Q: The target is the 50S ribosomal protein L14e, and the binder is a nanobody. Structures and binding outcomes here all come from a structure prediction model; no assay has measured any of them.
Target sequence: MMDVGRVCTKIAGRDAGKKCVITEIIDDKYVMVDGECRARRVNINHLEPLDLVLKVNKSMSKEDIISAMKEAGLKLKERKRNQKELKQNKK
Starting nanobody: QVQLQESGGGLVQPGGSLRLSCAASGLTSSIYDMGWFRQAPGKEREFVAMISSSGDRTDYADSVKGRFTISRDNGKNTVYLQMDSLKPEDTAVYYCAAARPYVVGATDEKYISSWGQGTQVTVSS

Folding the sequences together gives this model.
Amino acid sequence: MMDVGRVCTKIAGRDAGKKCVITEIIDDKYVMVDGECRARRVNINHLEPLDLVLKVNKSMSKEDIISAMKEAGLKLKERKRNQKELKQNKK
Amino acid sequence: QVQLQESGGGLVQPGGSLRLSCAASGLTSSIYDMGWFRQAPGKEREFVAMISSSGDRTDYADSVKGRFTISRDNGKNTVYLQMDSLKPEDTAVYYCAAARPYVVGATDEKYISSWGQGTQVTVSS
């Protein structure tokens, strides 16, 4: 059940445990995700789909996707990190 | 603040019809999926019908399919439930509901952000 807008939990790697949303289907093995995790291509075997679909798409920024997830009622883990990185936009 | 106001409930004989209305205020209803839930005495509140923010997608509980029709008029910020061929088992308090923003297919109560006060529908001979 891997469709655009599907909320998933990452089950492997650096972002394991974080929630994300599928923004684009690439093929039968890979999708693009964004959300609490880094925006990346991910193998579908590293995702656990949840019973929630959101009105999000690939043109939305990470900030917009996170906002949509929070407004939909998802509890997202707060990252304790340098706020300067968030406010300075470009990296 | 979103406020939802139901109207149109009442007493009707089996086989009769009622039309419920739900007026929304405090925000533009066109960005929210909206719907109706109902609660009979002694039972849990259950999903009845949902209509997407644009009006192009609807969903119904199996128990009301073919008898109930949900519609909306976004110019008036109003959602309607036309109830035909009413049965005694349709007797309940009917609640208008607005989903949280962005949620697709919000048929589960946990994704509802706003509720009306409810309107009583009684189907009795």
Counting residues sequentially along each chain, the first mutation is Thr107→Ser in the nanobody's CDR3. How does it compare with the starting design?

A: Thr107→Ser is predicted to be strongly beneficial, and this design becomes the reference. The start has no confidently predicted pose, so there are no old contacts to compare. In the new pose Ser107 itself has no lasting contact with the target, so the contacts do not explain the gain. Other binder residues now do the work, mostly in CDR3, along target residues Leu52 to Lys55 and the helix residues Ala68, Glu71 and Ala72.

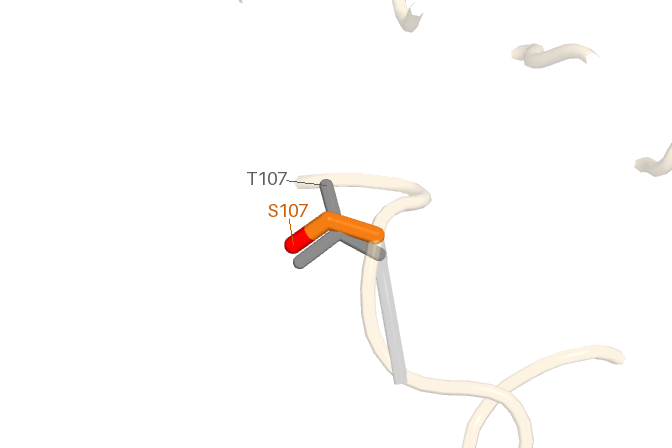
Close-up of Thr107→Ser, with the old side chain in gray and the new one in orange; no target residue, which would be blue, is close enough to be drawn. Each close-up shows one of several predicted models, with close polar atoms joined by dashes; some don't hold up in repeat predictions, and the text doesn't count them.

Q: From that reference, what does Val104→Ile do, also in CDR3?

A: It is strongly disfavored by the calculation, so the reference stays. Val104 shares a backbone-backbone hydrogen bond with the target's Val53 and packs against Val53, Leu54 and Lys55. With Ile104 the model no longer finds a confident pose. Both side chains are greasy, so the likelier problem is size: the extra carbon may not fit.

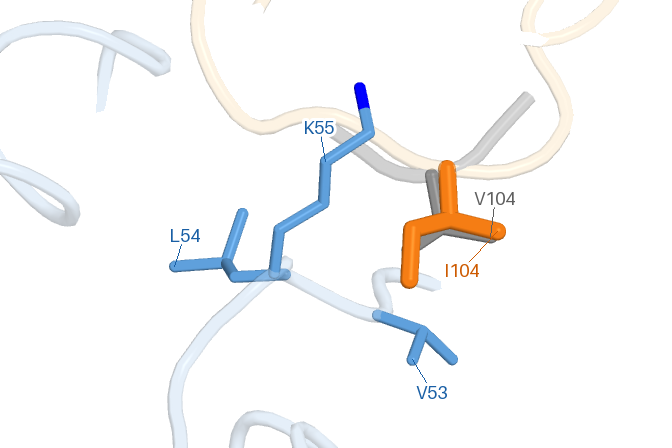
Close-up of Val104→Ile beside target residues Val53, Leu54 and Lys55.

Q: And Ala106→Ser, two residues further along CDR3?

A: Computed binding drops sharply, and the design is not carried forward. Ala106 has no steady contact with the target in the reference, yet the confident pose disappears with Ser106. Nothing in the contacts accounts for this.

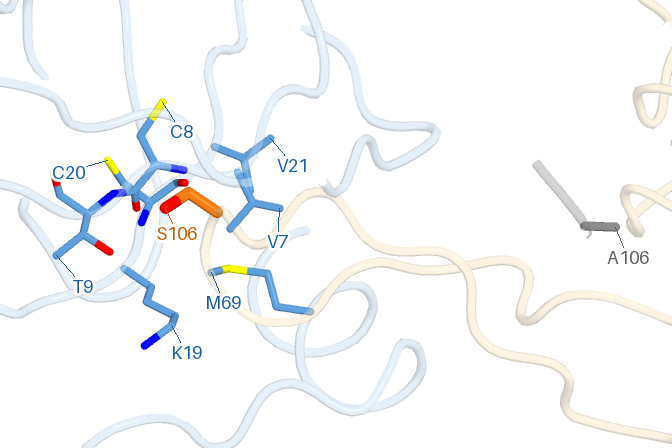
Close-up of Ala106→Ser, laid onto the reference's pose, with target residues including Val7, Lys19, Val21 and Met69.

Q: What about Val103→Leu, again in CDR3?

A: This mutation is predicted to be highly deleterious; the reference is unchanged. Val103 packs on the target's Leu52 and Ala72, and the variant has no reliable pose in which to keep that contact. Since Leu is just as nonpolar as Val, its larger size or different shape is the plausible culprit.

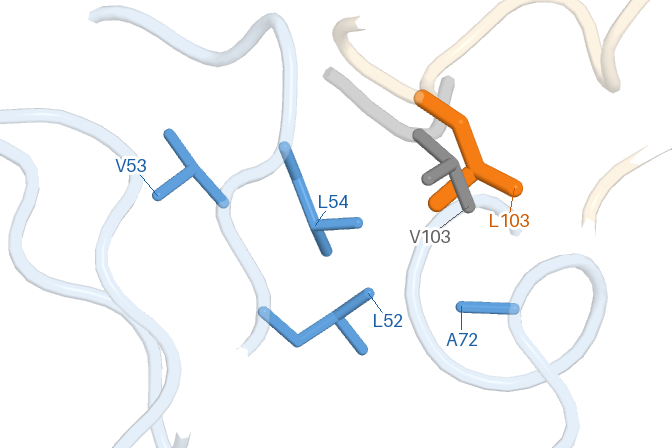
Close-up of Val103→Leu beside target residues Leu52, Val53, Leu54 and Ala72.

Q: Tyr102→Trp swaps one CDR3 aromatic for a bigger one. Which way does it go?

A: Computed binding goes down, plainly but not drastically, and the reference holds. Tyr102 has a backbone-backbone hydrogen bond with the target's Lys55 and packs on Ala68 and Glu71. Trp102 keeps all of this, and adds packing on Lys55 and a hydrogen bond to Glu71. Elsewhere, however, Ile31 loses its backbone hydrogen bond to Lys55, and Arg100 loses its packing on Ala72. The bulkier ring may gain its own contacts at its neighbors' expense.

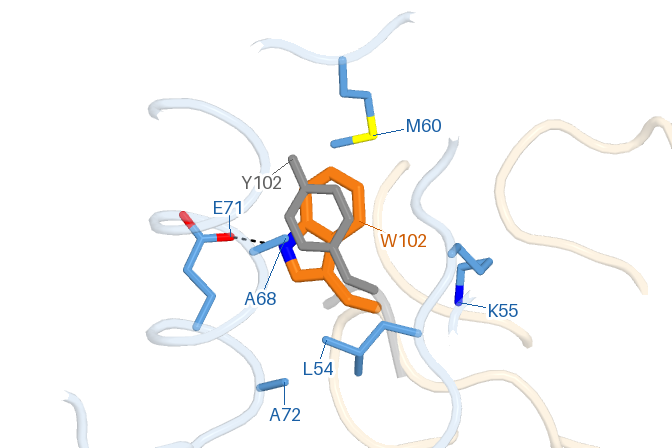
Close-up of Tyr102→Trp beside target residues Lys55, Ala68, Glu71 and Ala72.

Q: Now a pair: Ile31→Leu in CDR1 + Arg100→Pro in CDR3.

A: The pair is predicted to destabilize the complex severely, so it is dropped. In the reference, Ile31 uses its backbone to hydrogen-bond Lys55, while the side chain of Arg100 hydrogen-bonds the backbone of Ala72 and packs on that residue. No confident pose survives. Pro cannot replace the polar reach of Arg, which may contribute, but the two mutations are not separated.

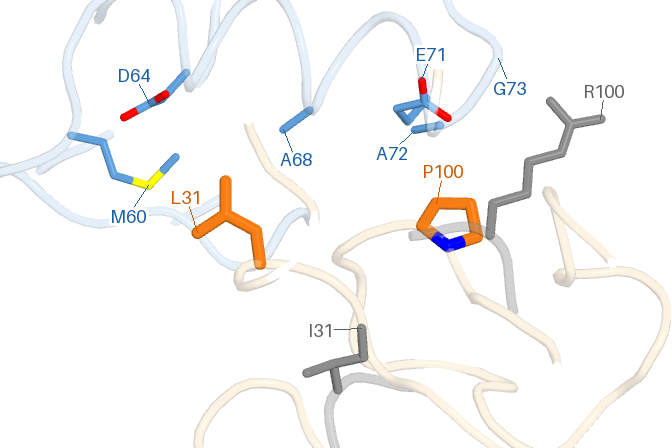
Close-up of Ile31→Leu + Arg100→Pro beside target residues Ala68, Glu71, Ala72 and Gly73.

Q: Arg100→Asn + Val104→Ile, both in CDR3?

A: The calculation disfavors this design by a wide margin, and the reference remains. Arg100's contacts with Ala72 and Val104's with Val53, Leu54 and Lys55 all go unreplaced, as the pose is lost. Val104→Ile does the same on its own, so this result says little about Asn100, which is shorter than Arg and uncharged.

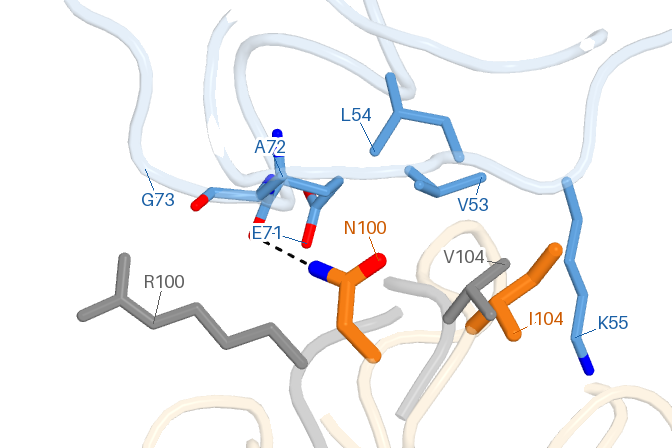
Close-up of Arg100→Asn + Val104→Ile beside target residues Val53, Leu54, Lys55 and Ala72.

Q: Arg100→Asn comes again, this time as Arg100→Asn + Ala106→Ser.

A: It is predicted to be strongly deleterious, leaving the reference in place. The model settles on no dependable pose, so Arg100's hydrogen bond and packing at Ala72 are gone; Ala106 had no steady contact to lose. Ala106→Ser is already this damaging alone against the same reference, so Asn100 again escapes a clear verdict.

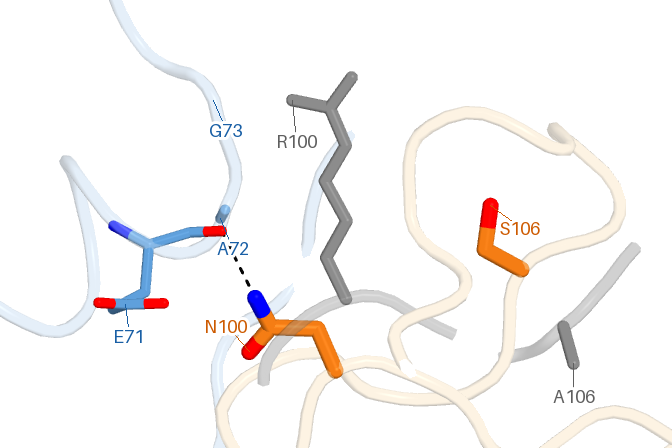
Close-up of Arg100→Asn + Ala106→Ser beside target residues Glu71, Ala72 and Gly73.

Q: Val104→Tyr puts an aromatic ring at position 104. What is the prediction?

A: A large loss in computed binding; the reference still stands. The small Val104 sits against Val53, Leu54 and Lys55, and the variant has no confident pose to preserve that packing. Tyr is much larger, and the likely reading, as with Ile104, is that this spot has little spare room.

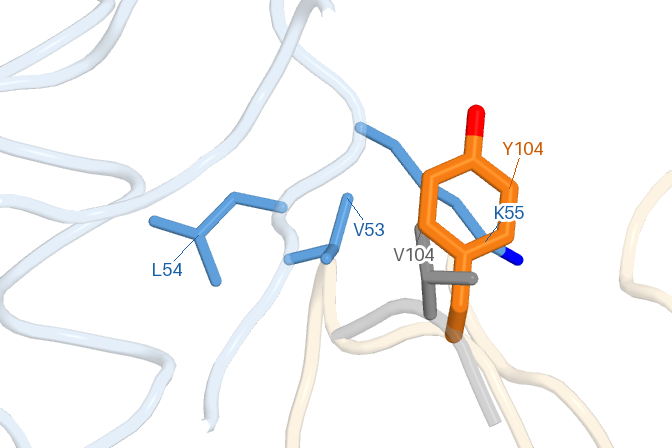
Close-up of Val104→Tyr beside target residues Val53, Leu54 and Lys55.

Q: And the opposite kind of swap, Tyr102→Val, aromatic to small?

A: That is predicted to be very harmful as well, and it is not kept. Tyr102's packing on Ala68 and Glu71 and its backbone pairing with Lys55 vanish along with the confident pose. Val lacks the broad aromatic face that Tyr lays on the target's helix, which probably matters here.

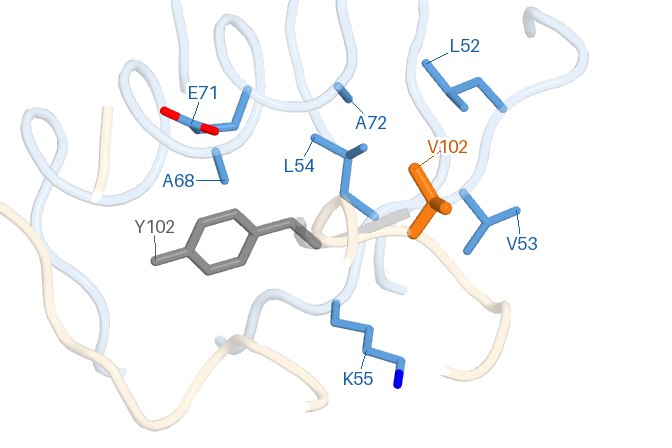
Close-up of Tyr102→Val beside target residues Lys55, Ala68, Glu71 and Ala72.

Q: Next, two CDR1 mutations together: Ile31→Ala + Asp33→Asn.

A: Computed binding falls steeply, so the reference does not move. Both residues meet Lys55 in the reference, Ile31 through a backbone hydrogen bond and Asp33 through a salt bridge. Asn is neutral and cannot form that salt bridge, a possible part of the loss, though the pair does not show which mutation is responsible.

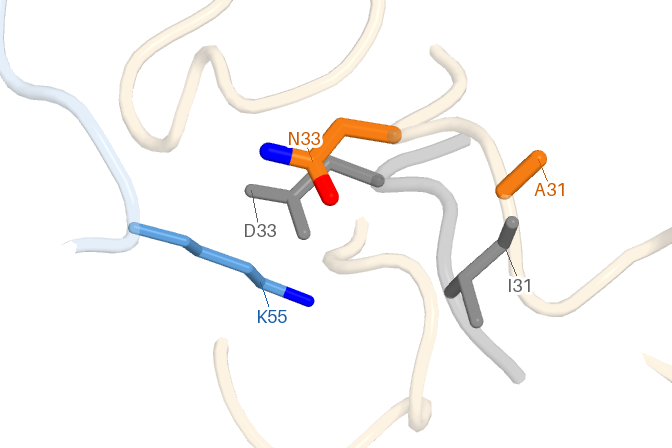
Close-up of Ile31→Ala + Asp33→Asn beside target residue Lys55.

Q: Asp33→Trp in CDR1 + Val103→Tyr in CDR3?

A: The complex is predicted to be greatly destabilized, and the reference is retained. Asp33's salt bridge with Lys55 and Val103's packing on Leu52 and Ala72 are both lost with the pose. Each mutation installs a large ring where a smaller side chain sat, so crowding is a fair guess, with the blame unassigned.

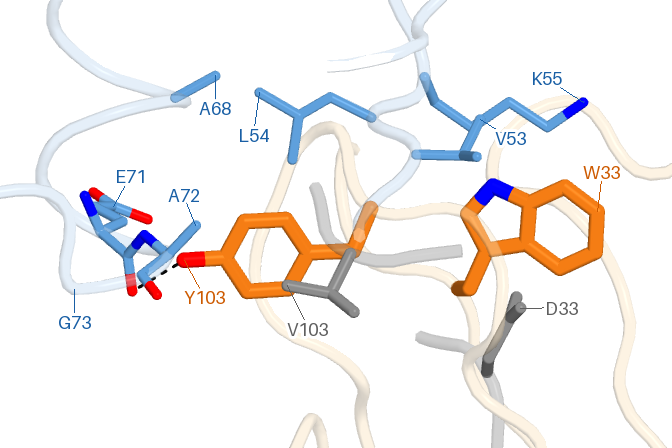
Close-up of Asp33→Trp + Val103→Tyr beside target residues Leu54, Lys55, Ala72 and Gly73.

Q: Pro101→Ile + Val103→Ile, both in CDR3?

A: Strongly disfavored, with no change of reference. Pro101 only grazes Glu71 and Ala72, whereas Val103 packs on Leu52 and Ala72; the variant has no trustworthy pose. Ile103 is bulkier than Val, in keeping with the poor result for Leu103, but Pro101→Ile could also be at fault.

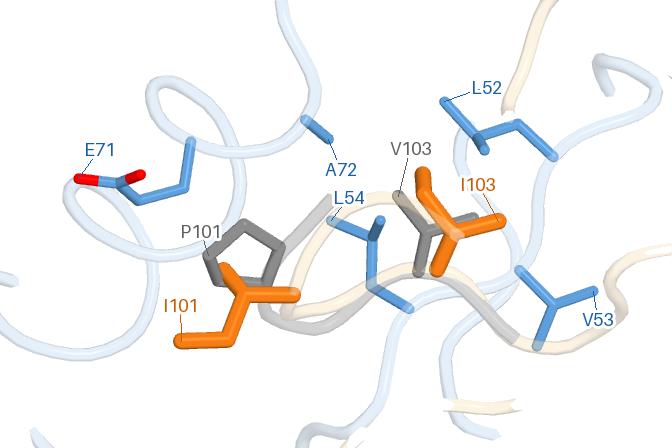
Close-up of Pro101→Ile + Val103→Ile beside target residues Leu52, Val53, Glu71 and Ala72.

Q: Val104→Leu + Tyr111→Arg, again within CDR3?

A: This pair is predicted to be heavily deleterious, and the reference survives it. Val104 loses its place against Val53, Leu54 and Lys55, and Tyr111 its packing on Leu52, since no confident pose remains. A charged Arg is a poor match for greasy Leu52, and Leu104 is larger than Val; either could be the cause.

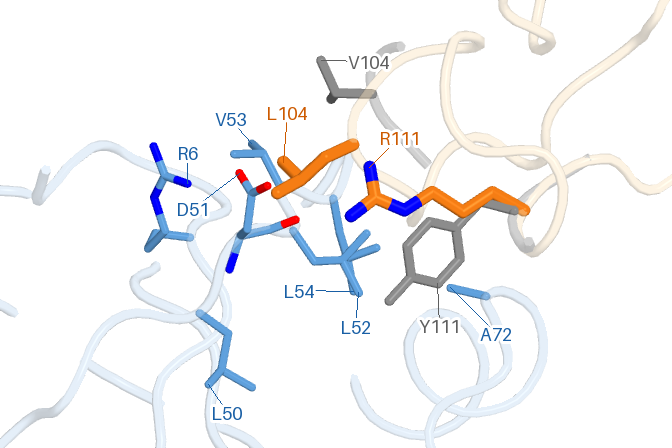
Close-up of Val104→Leu + Tyr111→Arg, laid onto the reference's pose, with target residues including Arg6, Leu52, Val53 and Leu54.

Q: Asp33→Ser in CDR1 + Tyr102→Phe in CDR3?

A: The pair is predicted to be beneficial, a plain gain, and it becomes the new reference. Ser33 has no steady target contact, so the salt bridge with Lys55 is gone. Phe102 keeps Tyr102's backbone pairing with Lys55 and its packing on Ala68 and Glu71. Ile31 loses its backbone hydrogen bond to Lys55, and Arg100 its hydrogen bond to the backbone of Ala72. In return, the binder's Arg57, in CDR2, forms a salt bridge with the target's Asp3, though close to the like-charged Arg6, and Gly105 gains a backbone-backbone hydrogen bond with Val53. These new contacts may outweigh the lost ones; the credit cannot be split between the mutations.

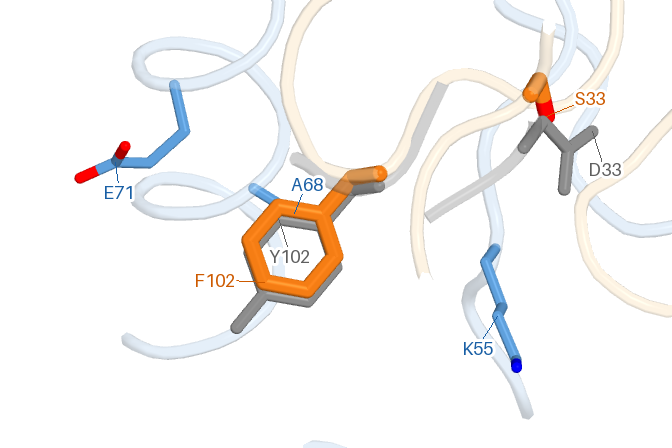
Close-up of Asp33→Ser + Tyr102→Phe beside target residues Lys55, Ala68 and Glu71.

Q: From this new reference, Phe102→Trp + Tyr111→Ser, both in CDR3?

A: Computed binding plunges, and the reference stays. Phe102's contacts with Lys55, Ala68 and Glu71 and Tyr111's packing on Leu52 disappear with the confident pose. Ser is too small to cover Leu52 as Tyr does, which may add to the cost of Trp102, but the pair leaves their shares unknown.

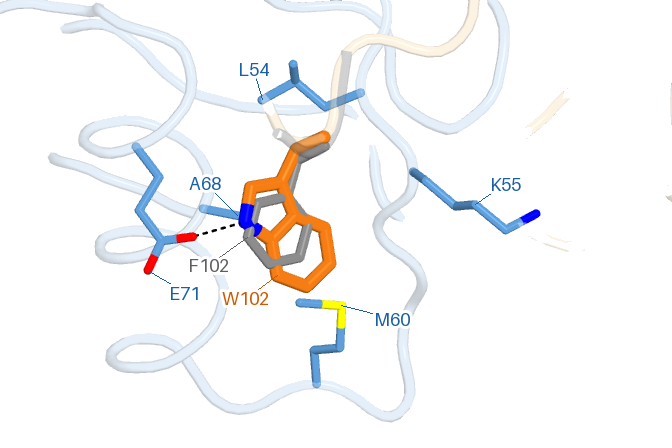
Close-up of Phe102→Trp beside target residues Lys55, Ala68 and Glu71.

Q: Ser53→Asn in CDR2 + Ala106→Ser in CDR3?

A: This design is strongly favored by the calculation and replaces the reference. Asn53 merely brushes Lys55, as Ser53 did. Ala106 had only slight contact with Asp51 and Leu52; the side chain of Ser106 hydrogen-bonds the backbone of Asp51, and the residue packs on Leu52. Ser107 also gains a backbone hydrogen bond to Asp51. The polar hydroxyl of Ser106 plausibly helps, though Asn53 cannot be ruled out. Ala106→Ser was harmful alone in the earlier reference, so its effect seems to depend on the surrounding design.

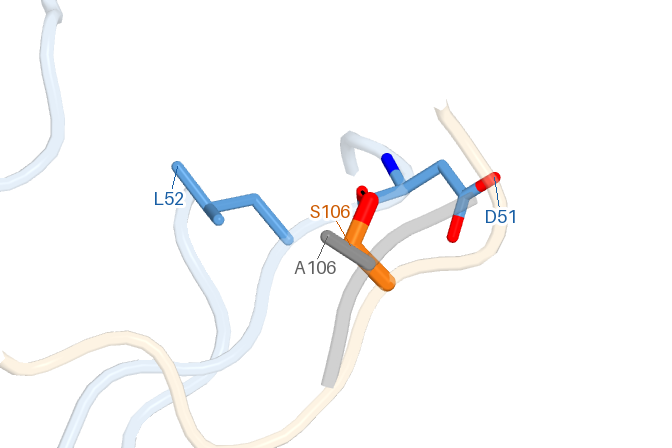
Close-up of Ala106→Ser beside target residues Asp51 and Leu52.

Q: Which design is the overall best, then?

A: The last one. It carries Asp33→Ser, Ser53→Asn, Tyr102→Phe, Ala106→Ser and Thr107→Ser, and is predicted to be far better than the start, with a confident interface.
Best design: QVQLQESGGGLVQPGGSLRLSCAASGLTSSIYSMGWFRQAPGKEREFVAMISNSGDRTDYADSVKGRFTISRDNGKNTVYLQMDSLKPEDTAVYYCAAARPFVVGSSDEKYISSWGQGTQVTVSS

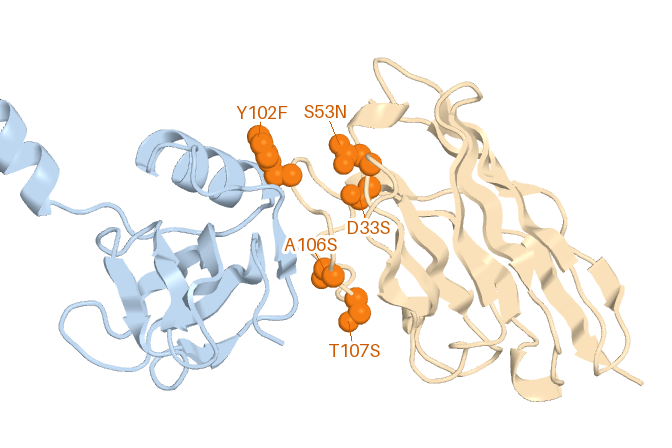
The whole complex, with the target in pale blue, the binder in pale orange, and the side chains that differ from the start as orange spheres.

Q: What does this target want from a binder?

A: The predictions favor a CDR3 that runs along the target's Asp51 to Lys55 and leans on its helix at Ala68, Glu71 and Ala72. Positions 103 and 104 favor compact, nonpolar Val: Leu103, Ile104 and Tyr104 are each strongly disfavored alone, and the other replacements sit in losing pairs. Position 102 favors an aromatic of moderate size. Tyr and Phe both serve, Val is far worse, and Trp is worse even where it adds contacts.

Arg100 packs on Ala72, and Tyr111 covers Leu52. Their replacements appear only in losing pairs, so keeping both is prudent rather than proven. Ser106 and Ser107 suit the polar edge at Asp51 in the best design, but Ser106 depends on its context. Arg57 answers the acidic Asp3 despite nearby Arg6, and was never varied. The salt bridge from Asp33 to Lys55 looks dispensable, since Ser33 is part of a better design.

What to avoid, then, is extra bulk at 103 and 104 and the loss of the aromatic at 102. It is also unwise to judge a mutation by its new contacts alone, as Trp102 shows, or to assume that its effect carries over from one reference to another, as Ser106 shows.